An arginine on one helix of acylphosphatase from Rubellimicrobium rubrum offers a binder a positive charge and several hydrogen-bond donors, close to a patch of aromatic and aliphatic side chains. The binder here is an antibody Fv, whose heavy chain (HC) and light chain (LC) are each numbered sequentially. Every structure and outcome below is predicted by computation, and no binding has been measured.

Target: MQGCPVQNDIANLDPSETRARFFISGKVDSQKFPGWIEHYAGRLGLQGRVSAVRPGEVEVIVSGPPDLLDALEIGCSLGPIEVLVDHVRRESLPG

Starting Fv: VH: QVQLQQSGPELVKPGVSVKISCKASGYTFRYFDMYWVKQRPGQGLEWIGWILTALSYSKYNEKFKGKATLTADTSSSTASMQLSSLTSEDSAVYFCARDGWDPFAYWGQGTSVTVSS VL: DIVLTQSPASLAVSLGQRATISCRASESVDYHGISYMNWYQQKPGQPPKLLIYRASNLGSGIPARFSGSGSRTDFTLTINPVEADDVATYYCQQSVKIPDTFGSGTKLEIK

Backbone model:
């Protein structure tokens, strides 16, 4: 699946949705990072919010198409210039 | 070094299609989105759309739905845009740009499309 | 769509002086305390070059004489001091709401 093109028009996206929790760790204490995450998730069309902020870790709950959750994980692994992300861990959540 | 190398100029007749390529090097292609921008001579910049290169998932400016089709091939690190049913309104320079930590920090050199009547 | 209105459309500034370019958005480009307004420089025959991102952050490799300020709907790009290499057209761009939109441009010339 990774690397295979997914033919989609945003209007024809698979409606099946998945819920997940992301744990984003590293030098991620910037007060602007939670807003950046939610903005990026919104641009992807996902429903997501930061659910917890701890020293060195941000927790995100997000739902949407599985492929777009994969995209969010990649984006968070890179992060904005204000942070240095070491690791992103995903935990699937019941629907 | 990050580079985006676009295909060469196109001189085409109205009603046909053209495909512009944007070959990336110097970074891991599937980790970054690709944006496409139109610039008509002496005019400003218009955002066409954006593609997640890992998934071939795209979002378009509504103005360009039906006109532009964005694709990406991770095996060749190449993003492409097809413009269909060309008219004189489509004569422009088209840029690809990579989203990095900074929005639109890396740009291709541009591809000129001229639609002769 | 968010309309970005730049002013002035052109300006002429003496070497060593300050240039100030304004960008006004038809609606706020802020999201959770972050202004998603960017600035680009474009010289003839070249692609745009990122100067400022998220209102006030200097792009990589951009001289400190470029700066950005503002929030919500009103933004300013300042070039101080202006050098000969700054002759170009400058564009603001918002990335808070799809579709991303650009201002109409401001052409800077040296007197």
């Amino acid at each position: 699946m990774q690397g295979c093109p997914v033919q989609n028009d945003i209007a024809n996206l698979d409606p099946s949705e998945t819920r997940a929790r992301f744990f984003i760790s590293g030098k991620v204490d910037s007060q602007k990072f939670p807003g950046w995450i939610e903005h990026y998730a919104g641009r992807l069309g996902l429903q997501g919010r930061v659910s917890a902020v701890r020293p060195g870790e941000v927790e995100v709950i997000v739902s949407g198409p599985p492929d777009l959750l994969d995209a969010l994980e990649i984006g968070c692994s890179l992060g904005p210039i204000e942070v240095l992300v070491d690791h992103v861990r995903r935990e699937s959540l019941p629907g | 070094q990050v580079q985006l190398q676009q295909s060469g100029p196109e001189l085409v007749k109205p009603g046909v299609s053209v495909k512009i390529s944007c070959k990336a090097s110097g970074y891991t292609f599937r980790y970054f989105d690709m944006y496409w921008v139109k610039q008509r001579p002496g005019q400003g910049l218009e955002w066409i759309g954006w593609i997640l290169t890992a998934l071939s998932y795209s979002k378009y400016n509504e103005k360009f739905k039906g006109k532009a089709t964005l694709t990406a091939d991770t095996s060749s690190s190449t993003a492409s845009m097809q413009l269909s049913s060309l008219t004189s309104e489509d004569s422009a320079v088209y840029f690809c740009a990579r989203d990095g930590w900074d929005p639109f920090a890396y740009w291709g050199q541009g591809t000129s499309v001229t639609v002769s009547s | 769509d968010i309309v970005l209105t730049q002013s002035p459309a052109s300006l002429a500034v003496s070497l060593g002086q300050r240039a100030t370019i304004s960008c006004r958005a038809s609606e706020s480009v802020d999201y959770h305390g972050i202004s998603y307004m960017n600035w680009y420089q474009q010289k003839p025959g070249q692609p745009p070059k990122l100067l400022i991102y998220r209102a006030s952050n200097l792009g990589s490799g951009i001289p400190a004489r470029f700066s950005g300020s503002g929030s919500r709907t009103d933004f300013t790009l300042t070039i101080n001091p202006v050098e000969a290499d700054d002759v170009a057209t400058y564009y603001c761009q918002q990335s808070v709401k799809i579709p991303d939109t650009f201002g109409s441009g401001t052409k800077l010339e040296i007197k």

The arginine is target R43. In the starting model it forms a salt bridge with LC D100 and hydrogen-bonds to the LC S95 backbone, while its own backbone bonds to HC K59. This Fv is the first working design.

## Mutant 1: HC F32I, LC V96A

With HC F32I and LC V96A, predicted affinity decreases. HC F32, in CDR-H1, rests against target L78, and LC V96, in CDR-L3, grazes target H39. Both replacements are smaller and still nonpolar, but the mutant cannot be placed reliably, and the old contacts do not reveal the cause.

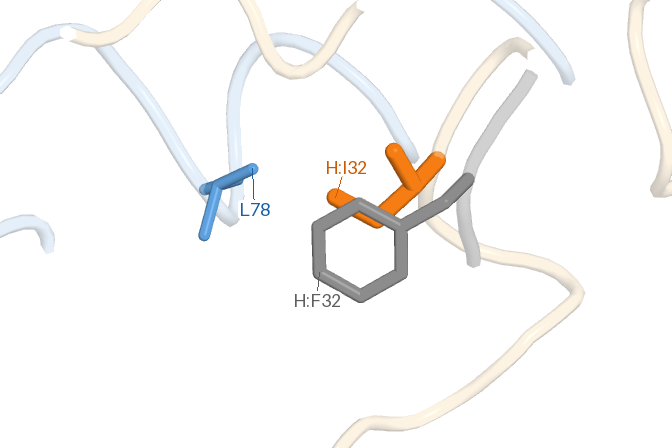
HC F32I beside target L78, with the old side chain gray, the new one orange and target residues blue. These views use one predicted model apiece and draw its polar contacts as dashes; the discussion ignores those that don't recur across predictions.

## Mutant 2: HC W101G, LC I98L

Predicted affinity decreases with HC W101G and LC I98L. The CDR-H3 tryptophan covers target G79 and P80, whereas LC I98 only brushes target R43. No dependable complex emerges. Losing a whole indole ring is the likelier cause, though the mutations are not tested separately.

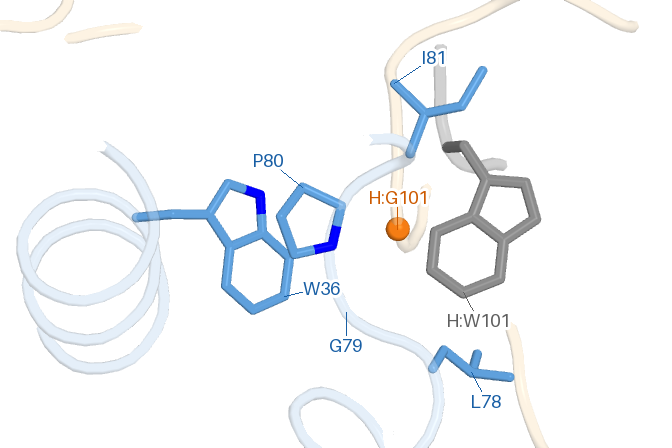
HC W101G with target W36, L78, G79, P80 and I81.

## Mutant 3: LC N57L, LC S95Q

Combining LC N57L and LC S95Q decreases predicted affinity. LC N57, in CDR-L2, hardly reaches target E82, but the LC S95 backbone hydrogen-bonds to target H39 and R43. The mutant's placement is uncertain. Glutamine has the same backbone groups, so any harm at that position may come from a disturbed loop shape.

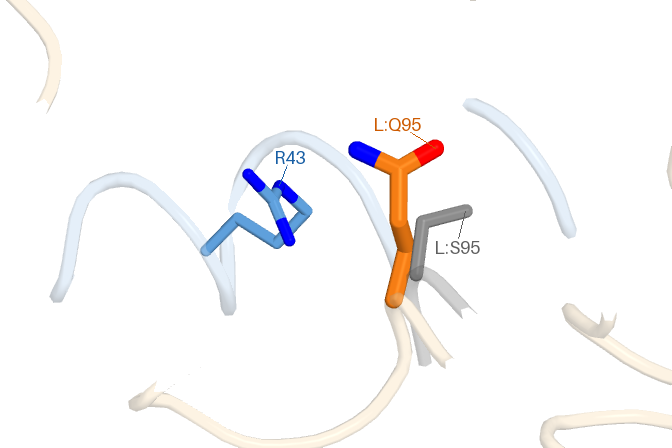
LC S95Q near target R43.

## Mutant 4: LC N57R, LC S95R

LC N57R with LC S95R brings a large decrease in predicted affinity. Again no trustworthy pose results. Arginine at LC 57 could in principle pair with target E82, but at LC 95 it puts bulk and like charge near target R43, which may further upset the backbone bonds.

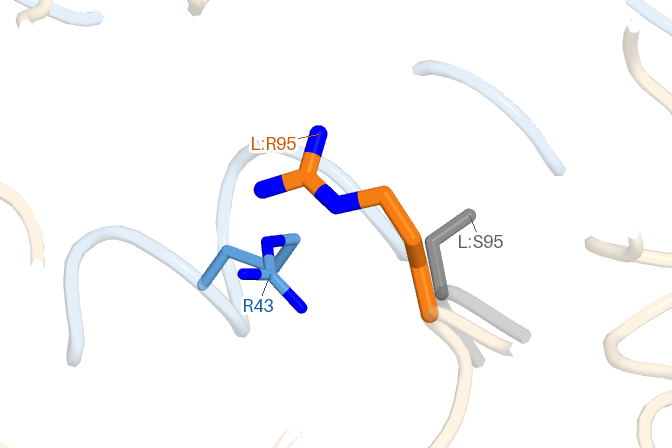
LC S95R near target R43.

## Mutant 5: HC G100R, LC Y36W

Predicted affinity increases with HC G100R and LC Y36W. HC G100 has no lasting contact, while the arginine lies against target Y40 and hydrogen-bonds to it. In CDR-L1, the tryptophan keeps the tyrosine's contact with target H39 and also reaches target W36. Both larger side chains plausibly suit this aromatic patch.

Elsewhere, HC D33 gains a hydrogen bond to target Y40, HC L55 meets target A71, and LC H32 meets target E38. This mutant becomes the working design.

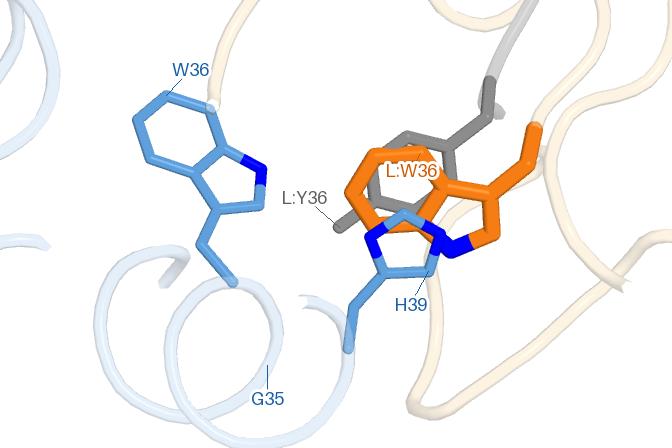
LC Y36W with target G35, W36 and H39.

## Mutant 6: HC S56P, LC I98K

For HC S56P with LC I98K, predicted affinity decreases sharply. HC S56 makes no steady contact, and LC I98 lies at the edge of target R43. The model finds no convincing arrangement. Proline may distort CDR-H2, or lysine may be repelled by the target arginine.

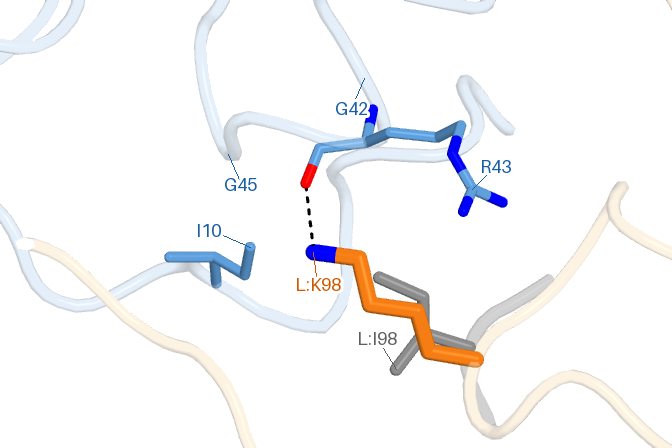
LC I98K with target I10, G42, R43 and G45.

## Mutant 7: HC Y31W, LC I34R

A large decrease in predicted affinity follows HC Y31W and LC I34R. HC Y31 leans on target I74, and LC I34 sits against target G35. The new contacts cannot be trusted. A long cation may fit poorly so close to the helix backbone and target K32, and the wider tryptophan ring may also contribute.

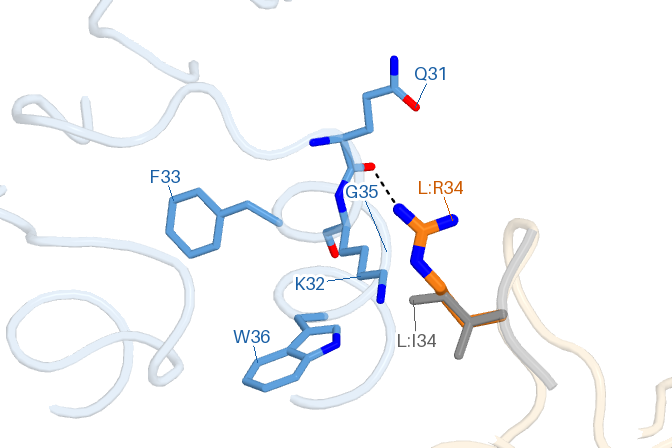
LC I34R with target Q31, K32, F33, G35 and W36.

## Mutant 8: HC D33A, HC D102G

HC D33A and HC D102G together decrease predicted affinity greatly. HC D33 hydrogen-bonds to target Y40, which an alanine side chain cannot do. HC D102 lies near the like charge of target E82, so removing it might seem helpful, yet the complex becomes ill-defined. The lost bond or a looser CDR-H3 could outweigh any relief.

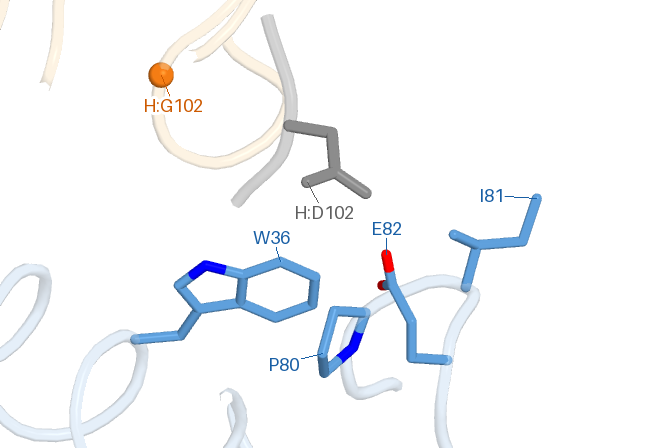
HC D102G, laid onto the earlier design's pose, with target W36, P80, I81 and E82.

## Mutant 9: HC R30L, HC F32S

Predicted affinity decreases steeply with HC R30L and HC F32S. HC R30 only skims target I74, while HC F32 covers target L78. No reliable pose is obtained. A small polar serine is probably a poor partner for leucine, although the neighbouring mutation may share responsibility.

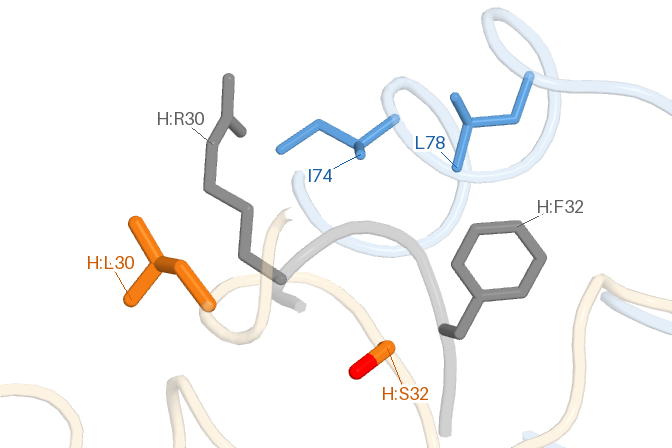
HC F32S and HC R30L with target I74 and L78.

## Mutant 10: HC L55V, LC V96S

The pair HC L55V and LC V96S increases predicted affinity. In CDR-H2, valine keeps the contact with target D67 but gives up target A71. The serine, like the valine it replaces, only grazes target H39. Meanwhile HC W50 gains contact with target Y40, so the smaller side chains may let the Fv settle more favorably. Both mutations enter the working design.

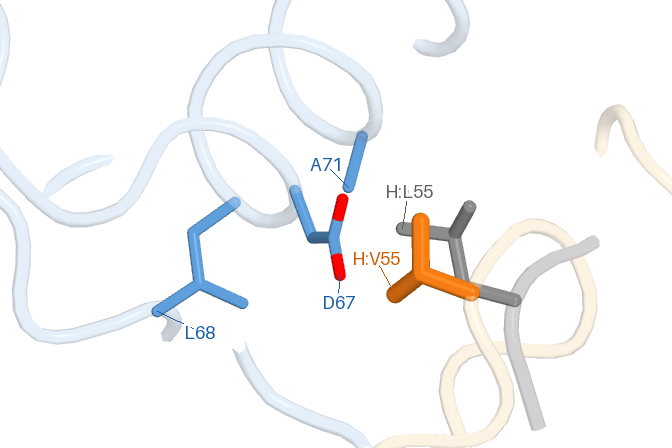
HC L55V with target D67, L68 and A71.

## Mutant 11: HC F32I, LC H32G

With HC F32I and LC H32G, predicted affinity increases. Isoleucine preserves the nonpolar contact with target L78. Glycine surrenders the histidine's packing and hydrogen bond with target E38 and just brushes target G35. In exchange, HC W101 reaches target L78 and the LC S96 backbone bonds to target H39, suggesting a small adjustment of fit.

Both mutations are carried forward. HC F32I also appears in mutant 1, so its accompanying mutation or the surrounding design evidently matters.

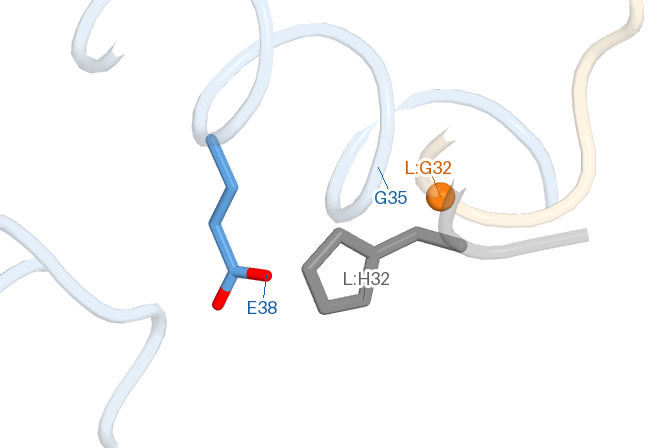
LC H32G with target G35 and E38.

## Mutant 12: HC Y31I, LC I98F

Introducing HC Y31I and LC I98F decreases predicted affinity. The new residues keep their predecessors' partners, target I74 and R43 respectively. The losses lie elsewhere: HC W50 leaves target Y40, and hydrogen bonds disappear between HC K59 and the target R43 backbone and between the LC S96 backbone and target H39. The altered shapes may shift the Fv along this helix.

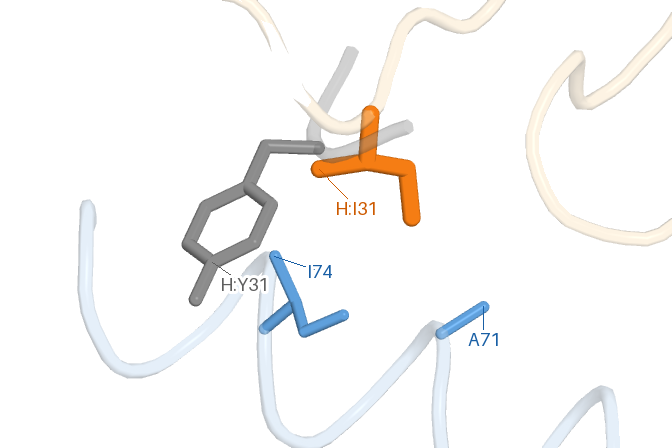
HC Y31I with target A71 and I74, the old binder laid onto the new pose.

## Mutant 13: HC Y31R, LC D100L

Predicted affinity decreases markedly with HC Y31R and LC D100L. The arginine keeps target I74 and adds hydrogen bonds to the side chain and backbone of target S77. Leucine, however, replaces the salt bridge to target R43 with a glancing contact, and HC W101 loses target L78. The broken ion pair probably costs more than the new bonds return.

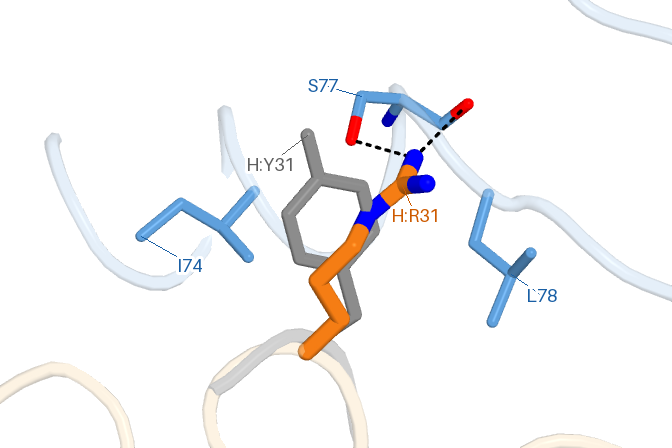
HC Y31R with target I74, S77 and L78.

## Mutant 14: HC Y57F, LC I34L

HC Y57F and LC I34L leave predicted affinity essentially unchanged. Phenylalanine retains target L68 but loses target L13 and D9, including the tyrosine's hydrogen bond to the D9 backbone. Leucine touches target K32 and W36 just as isoleucine does. LC R54 comes near the like charge of target K32, and the LC S96 bond to target H39 lapses. The contacts do not explain why these changes cost so little. The working design stays as it is.

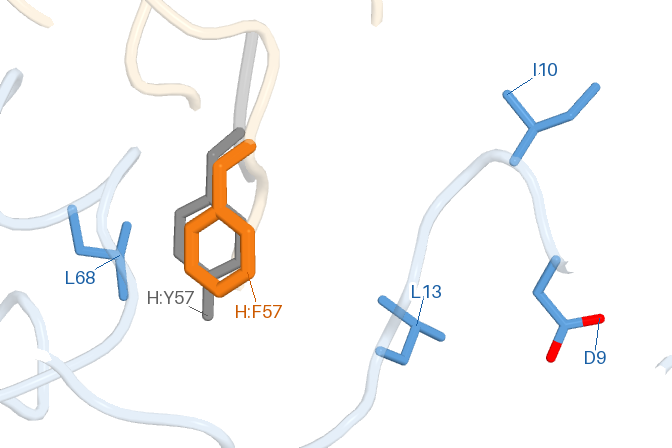
HC Y57F with target D9, I10, L13 and L68.

## Mutant 15: HC L52R, LC S95A

HC L52R with LC S95A produces a large decrease in predicted affinity. HC L52 nestles against target L44, in a nonpolar area that likely accommodates a charge poorly. Alanine removes the hydroxyl of LC S95, which may help shape the backbone that bonds to target H39 and R43. With no secure pose, neither explanation can be confirmed.

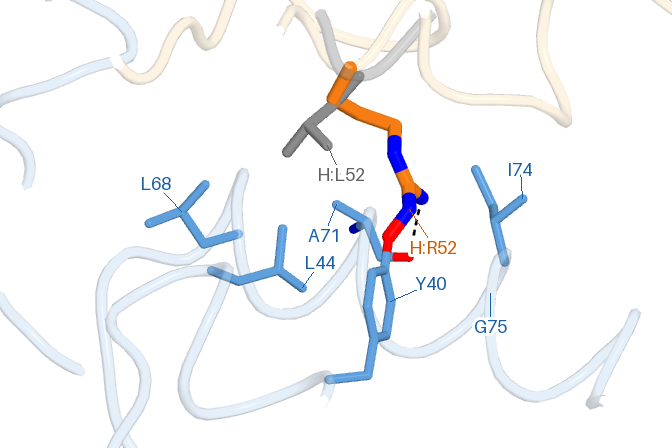
HC L52R with target Y40, L44, L68, A71, I74 and G75.

## What the target favors

The best design is mutant 11, which carries HC F32I, L55V and G100R together with LC H32G, Y36W and V96S. Its interface is modelled with confidence, and its predicted affinity is far higher than at the start.

Final Fv: VH: QVQLQQSGPELVKPGVSVKISCKASGYTFRYIDMYWVKQRPGQGLEWIGWILTAVSYSKYNEKFKGKATLTADTSSSTASMQLSSLTSEDSAVYFCARDRWDPFAYWGQGTSVTVSS VL: DIVLTQSPASLAVSLGQRATISCRASESVDYGGISWMNWYQQKPGQPPKLLIYRASNLGSGIPARFSGSGSRTDFTLTINPVEADDVATYYCQQSSKIPDTFGSGTKLEIK

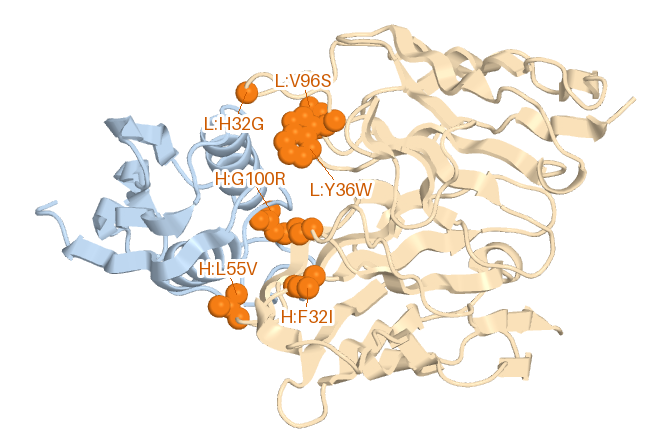
The final complex, with the target pale blue, the binder pale orange and side chains that differ from the start as orange spheres.

Because the mutations come in pairs, preferences at single positions are inferences. Around target R43 and H39, the predictions favor an acid at LC 100, serine at LC 95 and isoleucine at LC 98, with hydrogen bonds from the LC 95 and 96 backbone and from HC K59. For the aromatic patch of target W36, H39 and Y40, they favor broad side chains, namely LC W36, HC W50 and HC R100, with HC D33 bonding to target Y40. In the final model, HC R100 lies against target W36 and Y40 and bonds to the target G75 backbone.

The aliphatic surface calls for nonpolar cover: HC L52 on target L44, HC Y31 on target I74, and HC I32 and W101 on target L78. At the margins, LC R54 pairs with target E82, smaller residues suit HC 55 and LC 32, and conservative changes at HC 57 and LC 34 appear tolerated. The predictions argue against adding positive charge near target R43, K32 or L44, removing the acids that meet target R43 and Y40, or stripping nonpolar side chains from around target L78.